The target is an asymmetrical bis(5'-nucleosyl)-tetraphosphatase from a candidate division WOR-3 bacterium, and the binder is an antibody Fv with a heavy chain (HC) and a light chain (LC). Every structure and outcome here is computed, with effects judged at the predicted interface rather than measured.

Target: MKPLKKVKEVSSGFVVYTIDRERILYLLLKHTTHWSFPKGHIEHRDNNDLLATAKREMMEETGIENFEIIDGFHKVLSYTFIKDNAEVTKDVHYFLARCFKKEPIELSKEHTDYGWFPLRVAYIKLKFENARELLLEAHEFIKKIHGI

Starting design: VH: EVKLHQSGAELVNPGASVKISCKAPGYLFRSSKMEWVKQRPGHGLEWIGEIYPGDGDTNYNEKFKDKATFTADTSSNTAYMQLSSLTSDDSAVYYCAKINKGYWGQGTTVTVSS VL: DIELTQSPSSMYASLGERVTITCKASQDIDNHLNWFQQKPGKSPKTLIYHADNLFDGVPSRFSGSGSGQDYSLIISSLEFEDMGIYYCLQYKDKPWTFGGGTKLELK

The two are predicted to dock like this:
Amino acid sequence: MKPLKKVKEVSSGFVVYTIDRERILYLLLKHTTHWSFPKGHIEHRDNNDLLATAKREMMEETGIENFEIIDGFHKVLSYTFIKDNAEVTKDVHYFLARCFKKEPIELSKEHTDYGWFPLRVAYIKLKFENARELLLEAHEFIKKIHGI
Amino acid sequence: EVKLHQSGAELVNPGASVKISCKAPGYLFRSSKMEWVKQRPGHGLEWIGEIYPGDGDTNYNEKFKDKATFTADTSSNTAYMQLSSLTSDDSAVYYCAKINKGYWGQGTTVTVSS
Amino acid sequence: DIELTQSPSSMYASLGERVTITCKASQDIDNHLNWFQQKPGKSPKTLIYHADNLFDGVPSRFSGSGSGQDYSLIISSLEFEDMGIYYCLQYKDKPWTFGGGTKLELK
């Protein structure tokens, strides 16, 4: 029996938040039936810079141009699946971005909805355990840096 | 400051066609959809539809499906709307817009002579 | 199509007056509503997005409120430059639809 090819895919994105009247709100995008944070594949135009990928995907998927990248947060979600007779290992690198307000959103056509959600609602909408863990880690980090 | 620049006013005969252009900066053009809006006295504002310049996908308001045709040219960062089989009901101001980003063209007045 | 009904269709108000304009949707639009101002011969100008967020550069006397089917635009203290026509727009379901407009005139 011939072993499957092994392929690696790399994506980058942000946990995106704002603070609205002392509440932390997270931006989630809906793709078909599931909610997630803004992210996308690294491309040659990004020059192997994960933050460049995250910034580009933020702009392309949400239209947000004005945000602050928060230093000291970098998490990787890794998972494996089978596609086209290959074993694909995918790493999604997440950084942290703060918007100063709930920015107006211009969705890419792949996304059907968006929302700014408090922790509890964002947790419910993120159905995968690794995305929920990422959210909780980001939430604790945000509370720490803002003294909340 | 205006980020979307539309072509000038048109005076046209009934039954003819007209093509309105809308130019945007390159960084703005490919990254989001372009929308088209009709404004006529007594009929308010009507959304005609949208085009995604990256792949040319379109969505039309059913009311305008047989009236308007959208195209985009990424090499010139210009979107187009063609209106066909013109009647007096097509006399209006037409806007291109990126509505949720708050960008509107200056409008193009189309007058269909009687 | 989702129908938006604006009230009133026109009104007169005095400088410094609090003005409220309403927009009622034919179904729940889950805050997918924008407010615009249009002056004669000019393009629409965004005032409020997503029901209650103030657009950049818009004076703080403008605000939006509402949920579900019922939305309001509020001008806390009317200024001369606020004369014009106000429109709501829903972007919940295509086709996007506008309200019929509210003409605001100085008393």

Numbering is sequential along each chain, and residues without HC or LC are the target's. The starting design lies along the target loop from K101 to K109. HC D55 and HC D57 form salt bridges with K109, while HC K101 pairs with E65 and rests against E106. The light chain covers K102 to P104 and hydrogen-bonds to D113 and Y114 on a strand. Each mutant is built on the running best and compared with it.

The first mutant swaps D to H at HC position 57, which pairs with K109, and Y to K at LC framework position 49, which lies against K102, E103 and P104 and hydrogen-bonds to the K102 backbone. Would this be considered an affinity-maturing change?

Result: No, predicted affinity erodes sharply, and the starting design stays. The mutant has no reliable placement on the target. Losing an acid beside K109 could be responsible, as could putting a positive charge near K102.

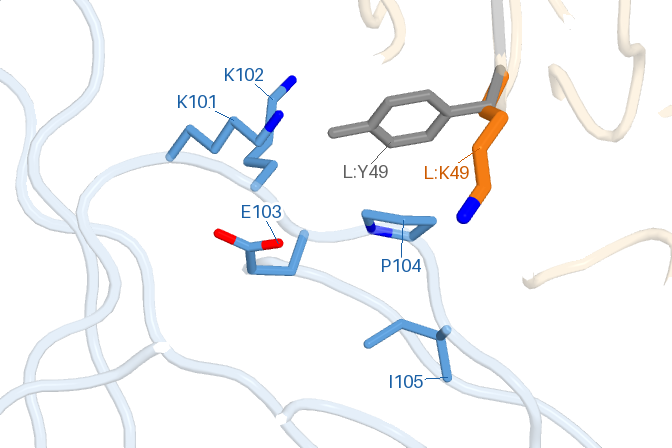
Y to K at LC 49, overlaid on the starting pose near K101 to I105, with the old side chain gray, the new one orange and target residues blue. Each close-up shows one of several predicted models, with close polar atoms joined by dashes; the text follows the consensus of the predictions, so the two can differ.

Take H to K at LC position 32, which hydrogen-bonds to D113, together with Y to H at LC position 49, over K102 to P104. Worth it?

Result: Probably, yes. A gain in binding is predicted, and this becomes the running best. LC K32 forms a salt bridge with D113, lies against Y114 and hydrogen-bonds to its backbone. LC H49 keeps the backbone bond to K102 and the contact with E103 and P104. Elsewhere, HC S32 bonds to E106, HC N100 bonds to the I105 backbone, and LC F55 meets P104. Lysine plausibly suits the acidic D113, though this mutant cannot divide the credit.

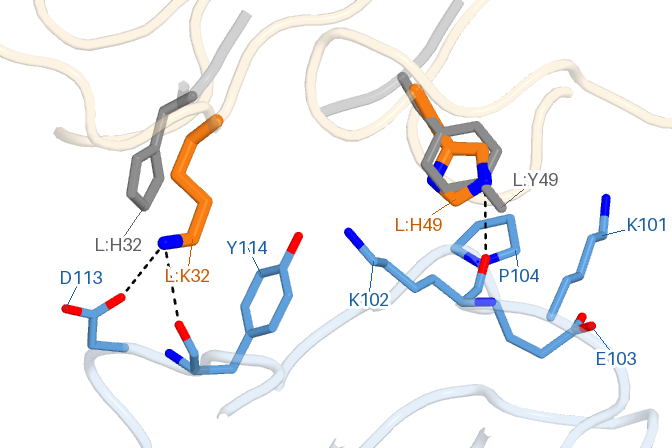
Y to H at LC 49 and H to K at LC 32, with K101 to P104, D113 and Y114.

HC K33 rests against E106, and LC K32 now holds D113 and Y114. How is binding affected by K to G at HC position 33 with K to N at LC position 32?

Result: Negatively, and by a wide margin in the prediction, so neither swap is kept. No dependable pose emerges. Each swap removes a positive charge beside a target acid, so either or both may be costly.

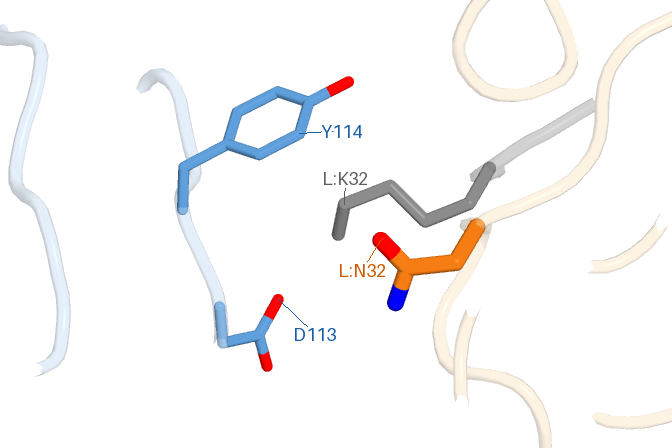
K to N at LC 32, beside D113 and Y114.

LC L54, in CDR-L2, only grazes target K101. Does the mutant with L to W at position 54 outperform the running best?

Result: No, they are predicted to bind alike, and leucine stays. LC W54 makes a backbone hydrogen bond to target K101, while a salt bridge between LC K92 and D113 disappears. The large ring seems to find little to do.

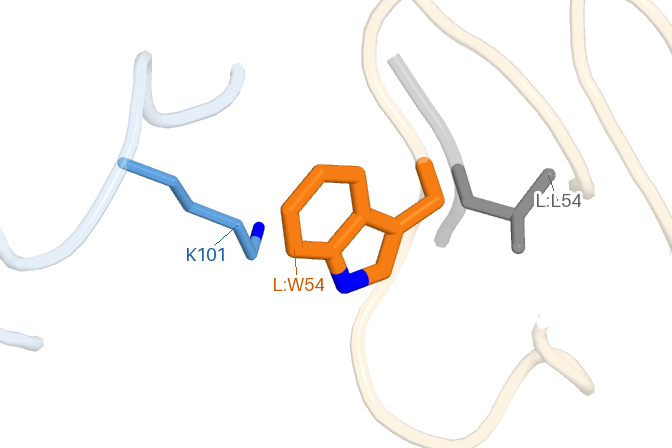
L to W at LC 54, beside target K101.

LC Y91, in CDR-L3, both hydrogen-bonds to Y114 and sits against it. Is Y to D at position 91 an upgrade?

Result: No, it is a predicted downgrade and is dropped. LC D91 hardly reaches Y114, and LC H50 loses its hydrogen bond to that residue. New contacts, HC N100 with I105 and LC D52 with R21, do not compensate. Aspartate is probably too short to replace the ring.

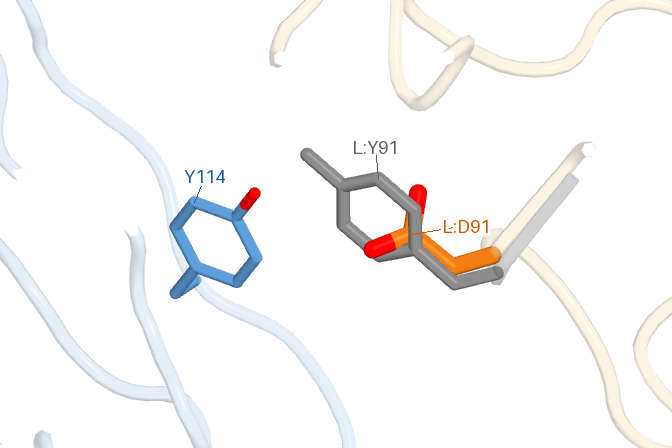
Y to D at LC 91, beside Y114.

Would Y to K at LC position 91, the same partner of Y114, count as affinity maturation?

Result: No, computed affinity falls steeply, and tyrosine stays. The complex cannot be placed with confidence. Lysine has length but no flat face, and its charge may be poorly accommodated against Y114.

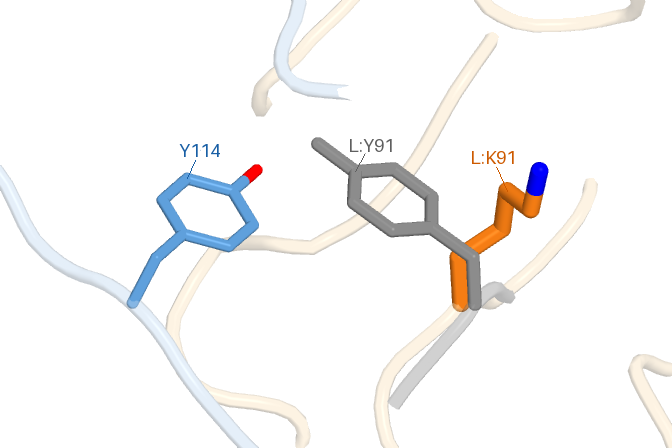
K in place of Y at LC 91, with Y114.

Consider Y to F at LC position 91, again facing Y114, plus D to L at LC position 56, which forms a salt bridge with target K101. Is the pair worth making?

Result: Probably not; binding is predicted to fall a long way, and both are discarded. LC F91 has no lasting target contact, LC L56 just brushes target K101, and LC H50 loses its bond to Y114. Position 91 may need the hydroxyl as well as the ring, but the second swap clouds that inference.

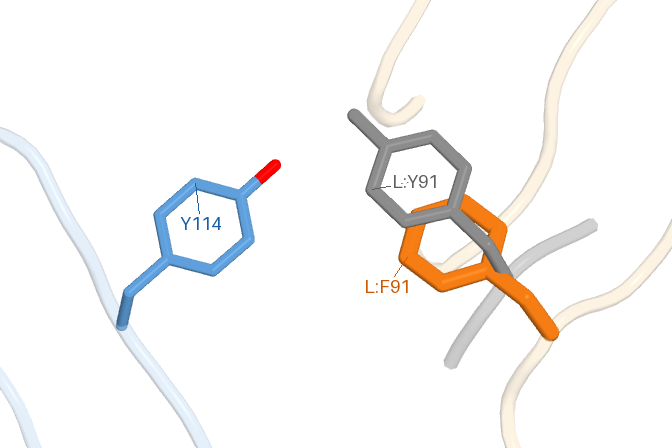
Y to F at LC 91, next to Y114.

HC K33 lies against E106, and HC D55 pairs with K109. What happens to binding with K to Y at position 33 and D to Y at position 55?

Result: It is predicted to suffer badly, so the running best stands. No trustworthy pose is found. Bulky neutral rings replace charges that complemented the target, so crowding and lost attraction are both plausible causes.

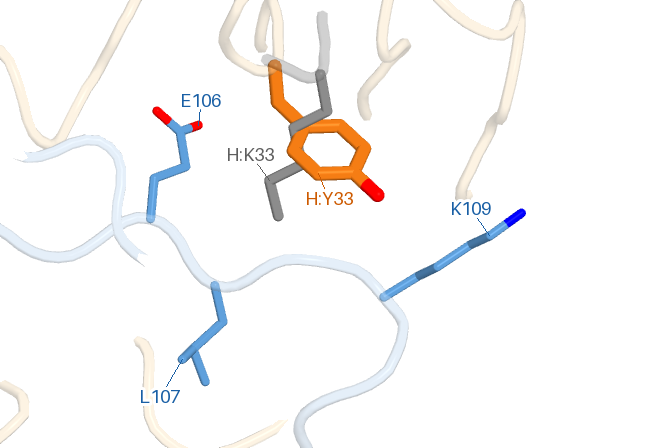
K to Y at HC 33, with E106, L107 and K109.

Now come S to G at HC position 32, which hydrogen-bonds to E106, and D to G at LC position 56, the partner of target K101. Does this mutant outperform the running best?

Result: No, modelled binding is about equal, and neither is adopted. Both glycines barely meet their former partners, and the links from LC H50 to Y114 and LC K92 to D113 go. However, HC K98 gains a salt bridge with E106 and HC Y103 a hydrogen bond to E65, which may offset the losses. The LC D56 salt bridge looks dispensable here.

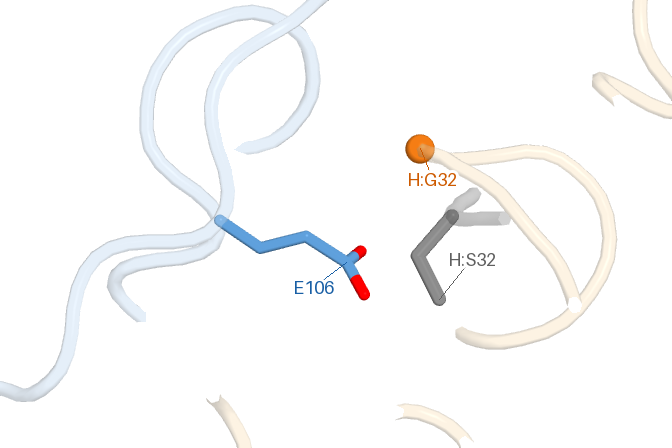
S to G at HC 32, near E106.

LC N53 sits against K102, and LC L54 skims target K101. Are N to Y at position 53 and L to Y at position 54 an upgrade?

Result: No, they are a severe predicted downgrade and are left behind. The binder's placement becomes uncertain. Since position 54 tolerated tryptophan, suspicion falls more on position 53, where a ring may crowd K102.

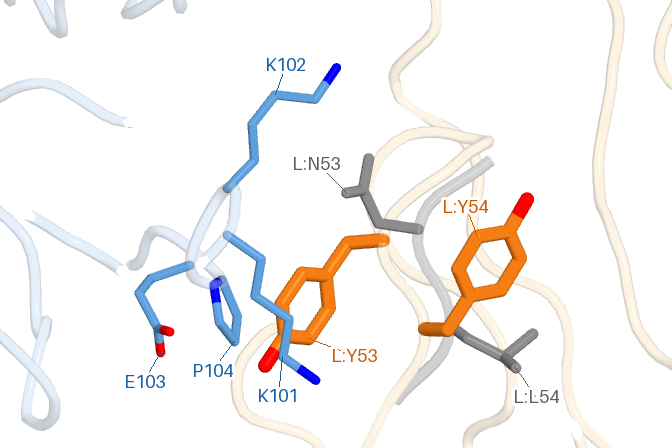
N to Y at LC 53 and L to Y at LC 54, along target K101 to P104.

HC Y52 lies against K109, as LC N53 does against K102. Would Y to D at HC position 52 with N to I at LC position 53 mature affinity?

Result: No, predicted affinity drops heavily, and the running best is unchanged. Again there is no credible pose. K109 may need a ring along its side chain more than another acid, or LC position 53 may prefer something small and polar.

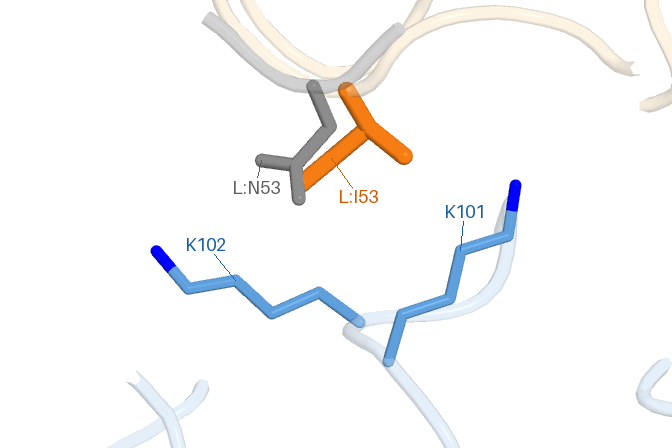
N to I at LC 53, overlaid on the earlier pose beside target K101 and K102.

LC N31 has no consistent target contact, and LC D52 only brushes K102. Is it worth swapping N to D at position 31 and D to E at position 52?

Result: Probably, yes. Stronger binding is predicted, and both are carried forward. LC E52 forms salt bridges with R21 and K102, while LC D31 still has no partner. Glutamate's extra reach is the likelier explanation, although neither swap is tested alone.

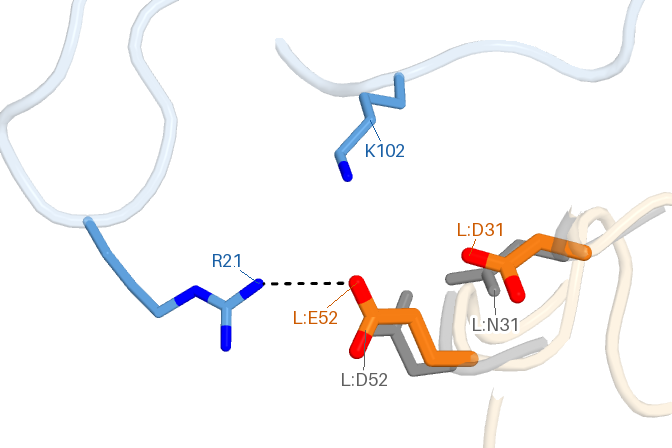
D to E at LC 52 and N to D at LC 31, with R21 and K102.

HC P53, in CDR-H2, makes no steady contact with the target. How is binding affected by P to T at position 53?

Result: Positively, by prediction, giving a new running best. HC T53 also stays clear of the target. HC S32 trades its hydrogen bond to E106 for one to the L107 backbone, and both it and HC K98 settle against E106. Removing proline's constraint may let nearby loops adjust.

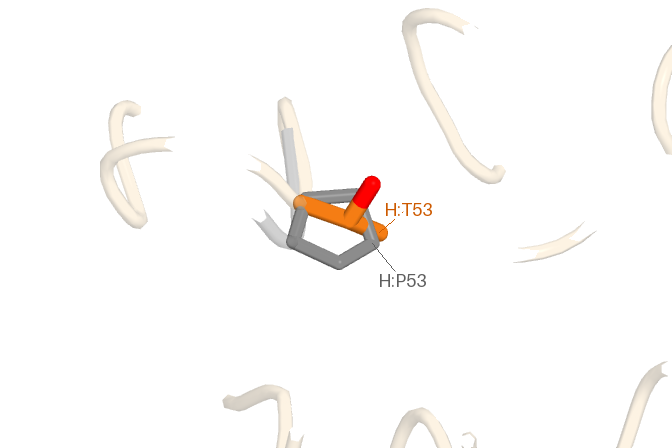
P to T at HC 53, with no target residue close enough to draw.

Next are S to L at HC position 31, lightly touching M59, G63 and E106, and K to Y at LC position 32, which pairs with D113 and rests on Y114. Does this mutant beat the running best?

Result: No, it is predicted to underperform and is set aside. HC L31 fits against M59, G63 and E106, and HC Y27 gains M59 and E65. But LC Y32, though still against Y114, offers D113 only a hydrogen bond, HC K98 loses E106, and HC N100 loses the I105 backbone. The lost polar links seem to outweigh the added packing.

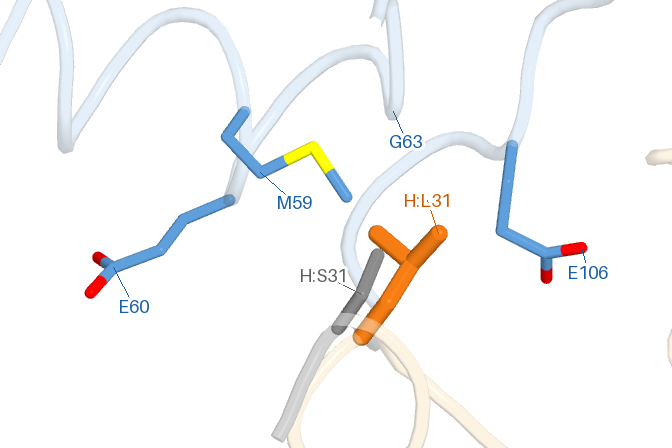
S to L at HC 31, among M59, E60, G63 and E106.

HC M34, in CDR-H1, has no regular contact with the target. Is M to I at position 34 an upgrade?

Result: Yes, it is a predicted upgrade and becomes the running best. HC I34 makes no steady contact either, and HC S32 loses its packing on E106 and its bond to L107. The contacts do not explain the gain.

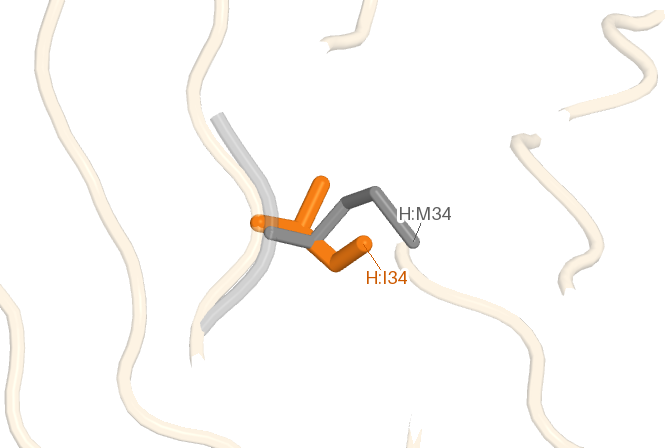
M to I at HC 34, with no target residue within drawing range.

LC H49 hydrogen-bonds to the K102 backbone and lies against E103 and P104. Would H to Y at position 49, restoring the starting residue, mature affinity?

Result: No, modelled affinity erodes, and histidine stays. LC Y49 makes the same contacts, but HC N100 loses I105, LC N53 loses K102 and LC F55 loses P104. HC Y27 and HC S31 gain M59, and HC S32 regains E106, without making up the difference. The smaller histidine probably lets its neighbours seat against the target loop.

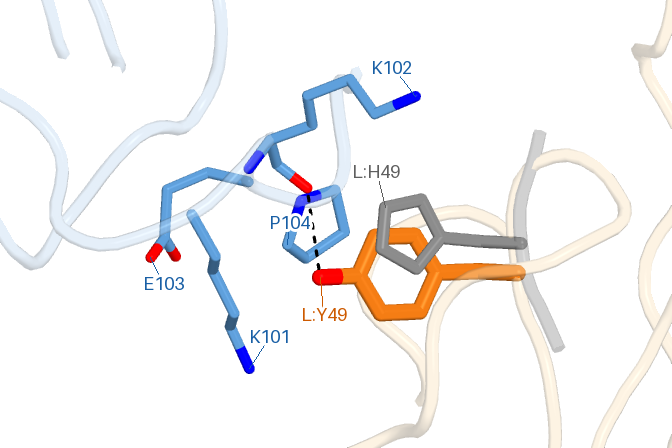
H to Y at LC 49, along target K101 to P104.

HC S31 now rests against E60, and HC S32 grazes E106. Are S to G at position 31 and S to T at position 32 worth it?

Result: Not for binding; no change is expected, and both serines stay. HC G31 only skims E60, and HC T32 lightly meets M59 and E106. These side chains appear to contribute little.

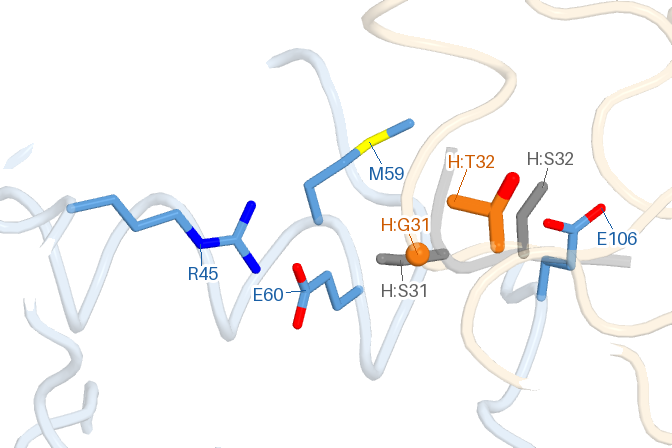
S to G at HC 31 and S to T at HC 32, with R45, M59, E60 and E106.

The overall best is the mutant that introduced HC I34. It carries LC K32, LC H49, LC D31, LC E52, HC T53 and HC I34, has a confidently modelled interface, and is predicted to bind far better than the start.

Final design: VH: EVKLHQSGAELVNPGASVKISCKAPGYLFRSSKIEWVKQRPGHGLEWIGEIYTGDGDTNYNEKFKDKATFTADTSSNTAYMQLSSLTSDDSAVYYCAKINKGYWGQGTTVTVSS VL: DIELTQSPSSMYASLGERVTITCKASQDIDDKLNWFQQKPGKSPKTLIHHAENLFDGVPSRFSGSGSGQDYSLIISSLEFEDMGIYYCLQYKDKPWTFGGGTKLELK

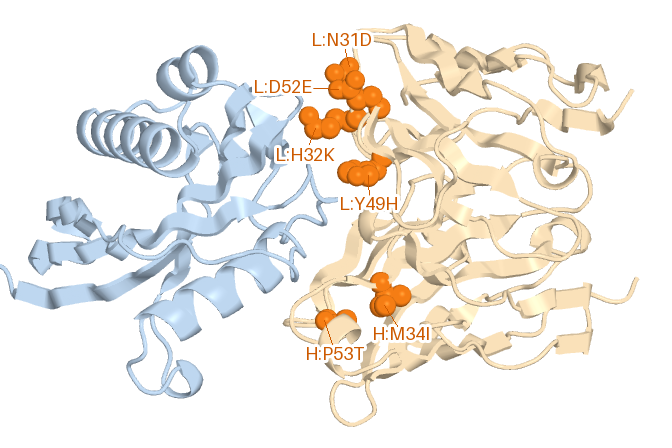
The final complex, with the target pale blue, the binder pale orange and side chains that differ from the start as orange spheres.

For this target, the predictions favor matched charges around a close fit to the loop from K101 to K109. The target's acids are met by lysines: LC K32 and LC K92 at D113, HC K33 and HC K98 at E106, and HC K101 at E65. Its basic residues are met by acids, with HC D55 and HC D57 flanking HC Y52 at K109, and the longer LC E52 reaching R21 and K102. Much of this evidence comes from paired swaps or from contacts alone.

Single swaps give the clearest preferences: tyrosine at LC 91 against Y114, histidine over tyrosine at LC 49, and, away from the target, threonine at HC 53 and isoleucine at HC 34. HC 31, HC 32, LC 54 and LC 56 tolerate some changes without predicted gain. The predictions argue against a charge at LC 91 and, less directly, against bulky or hydrophobic side chains at LC 53 and against removing the charges that face D113, E106 and K109.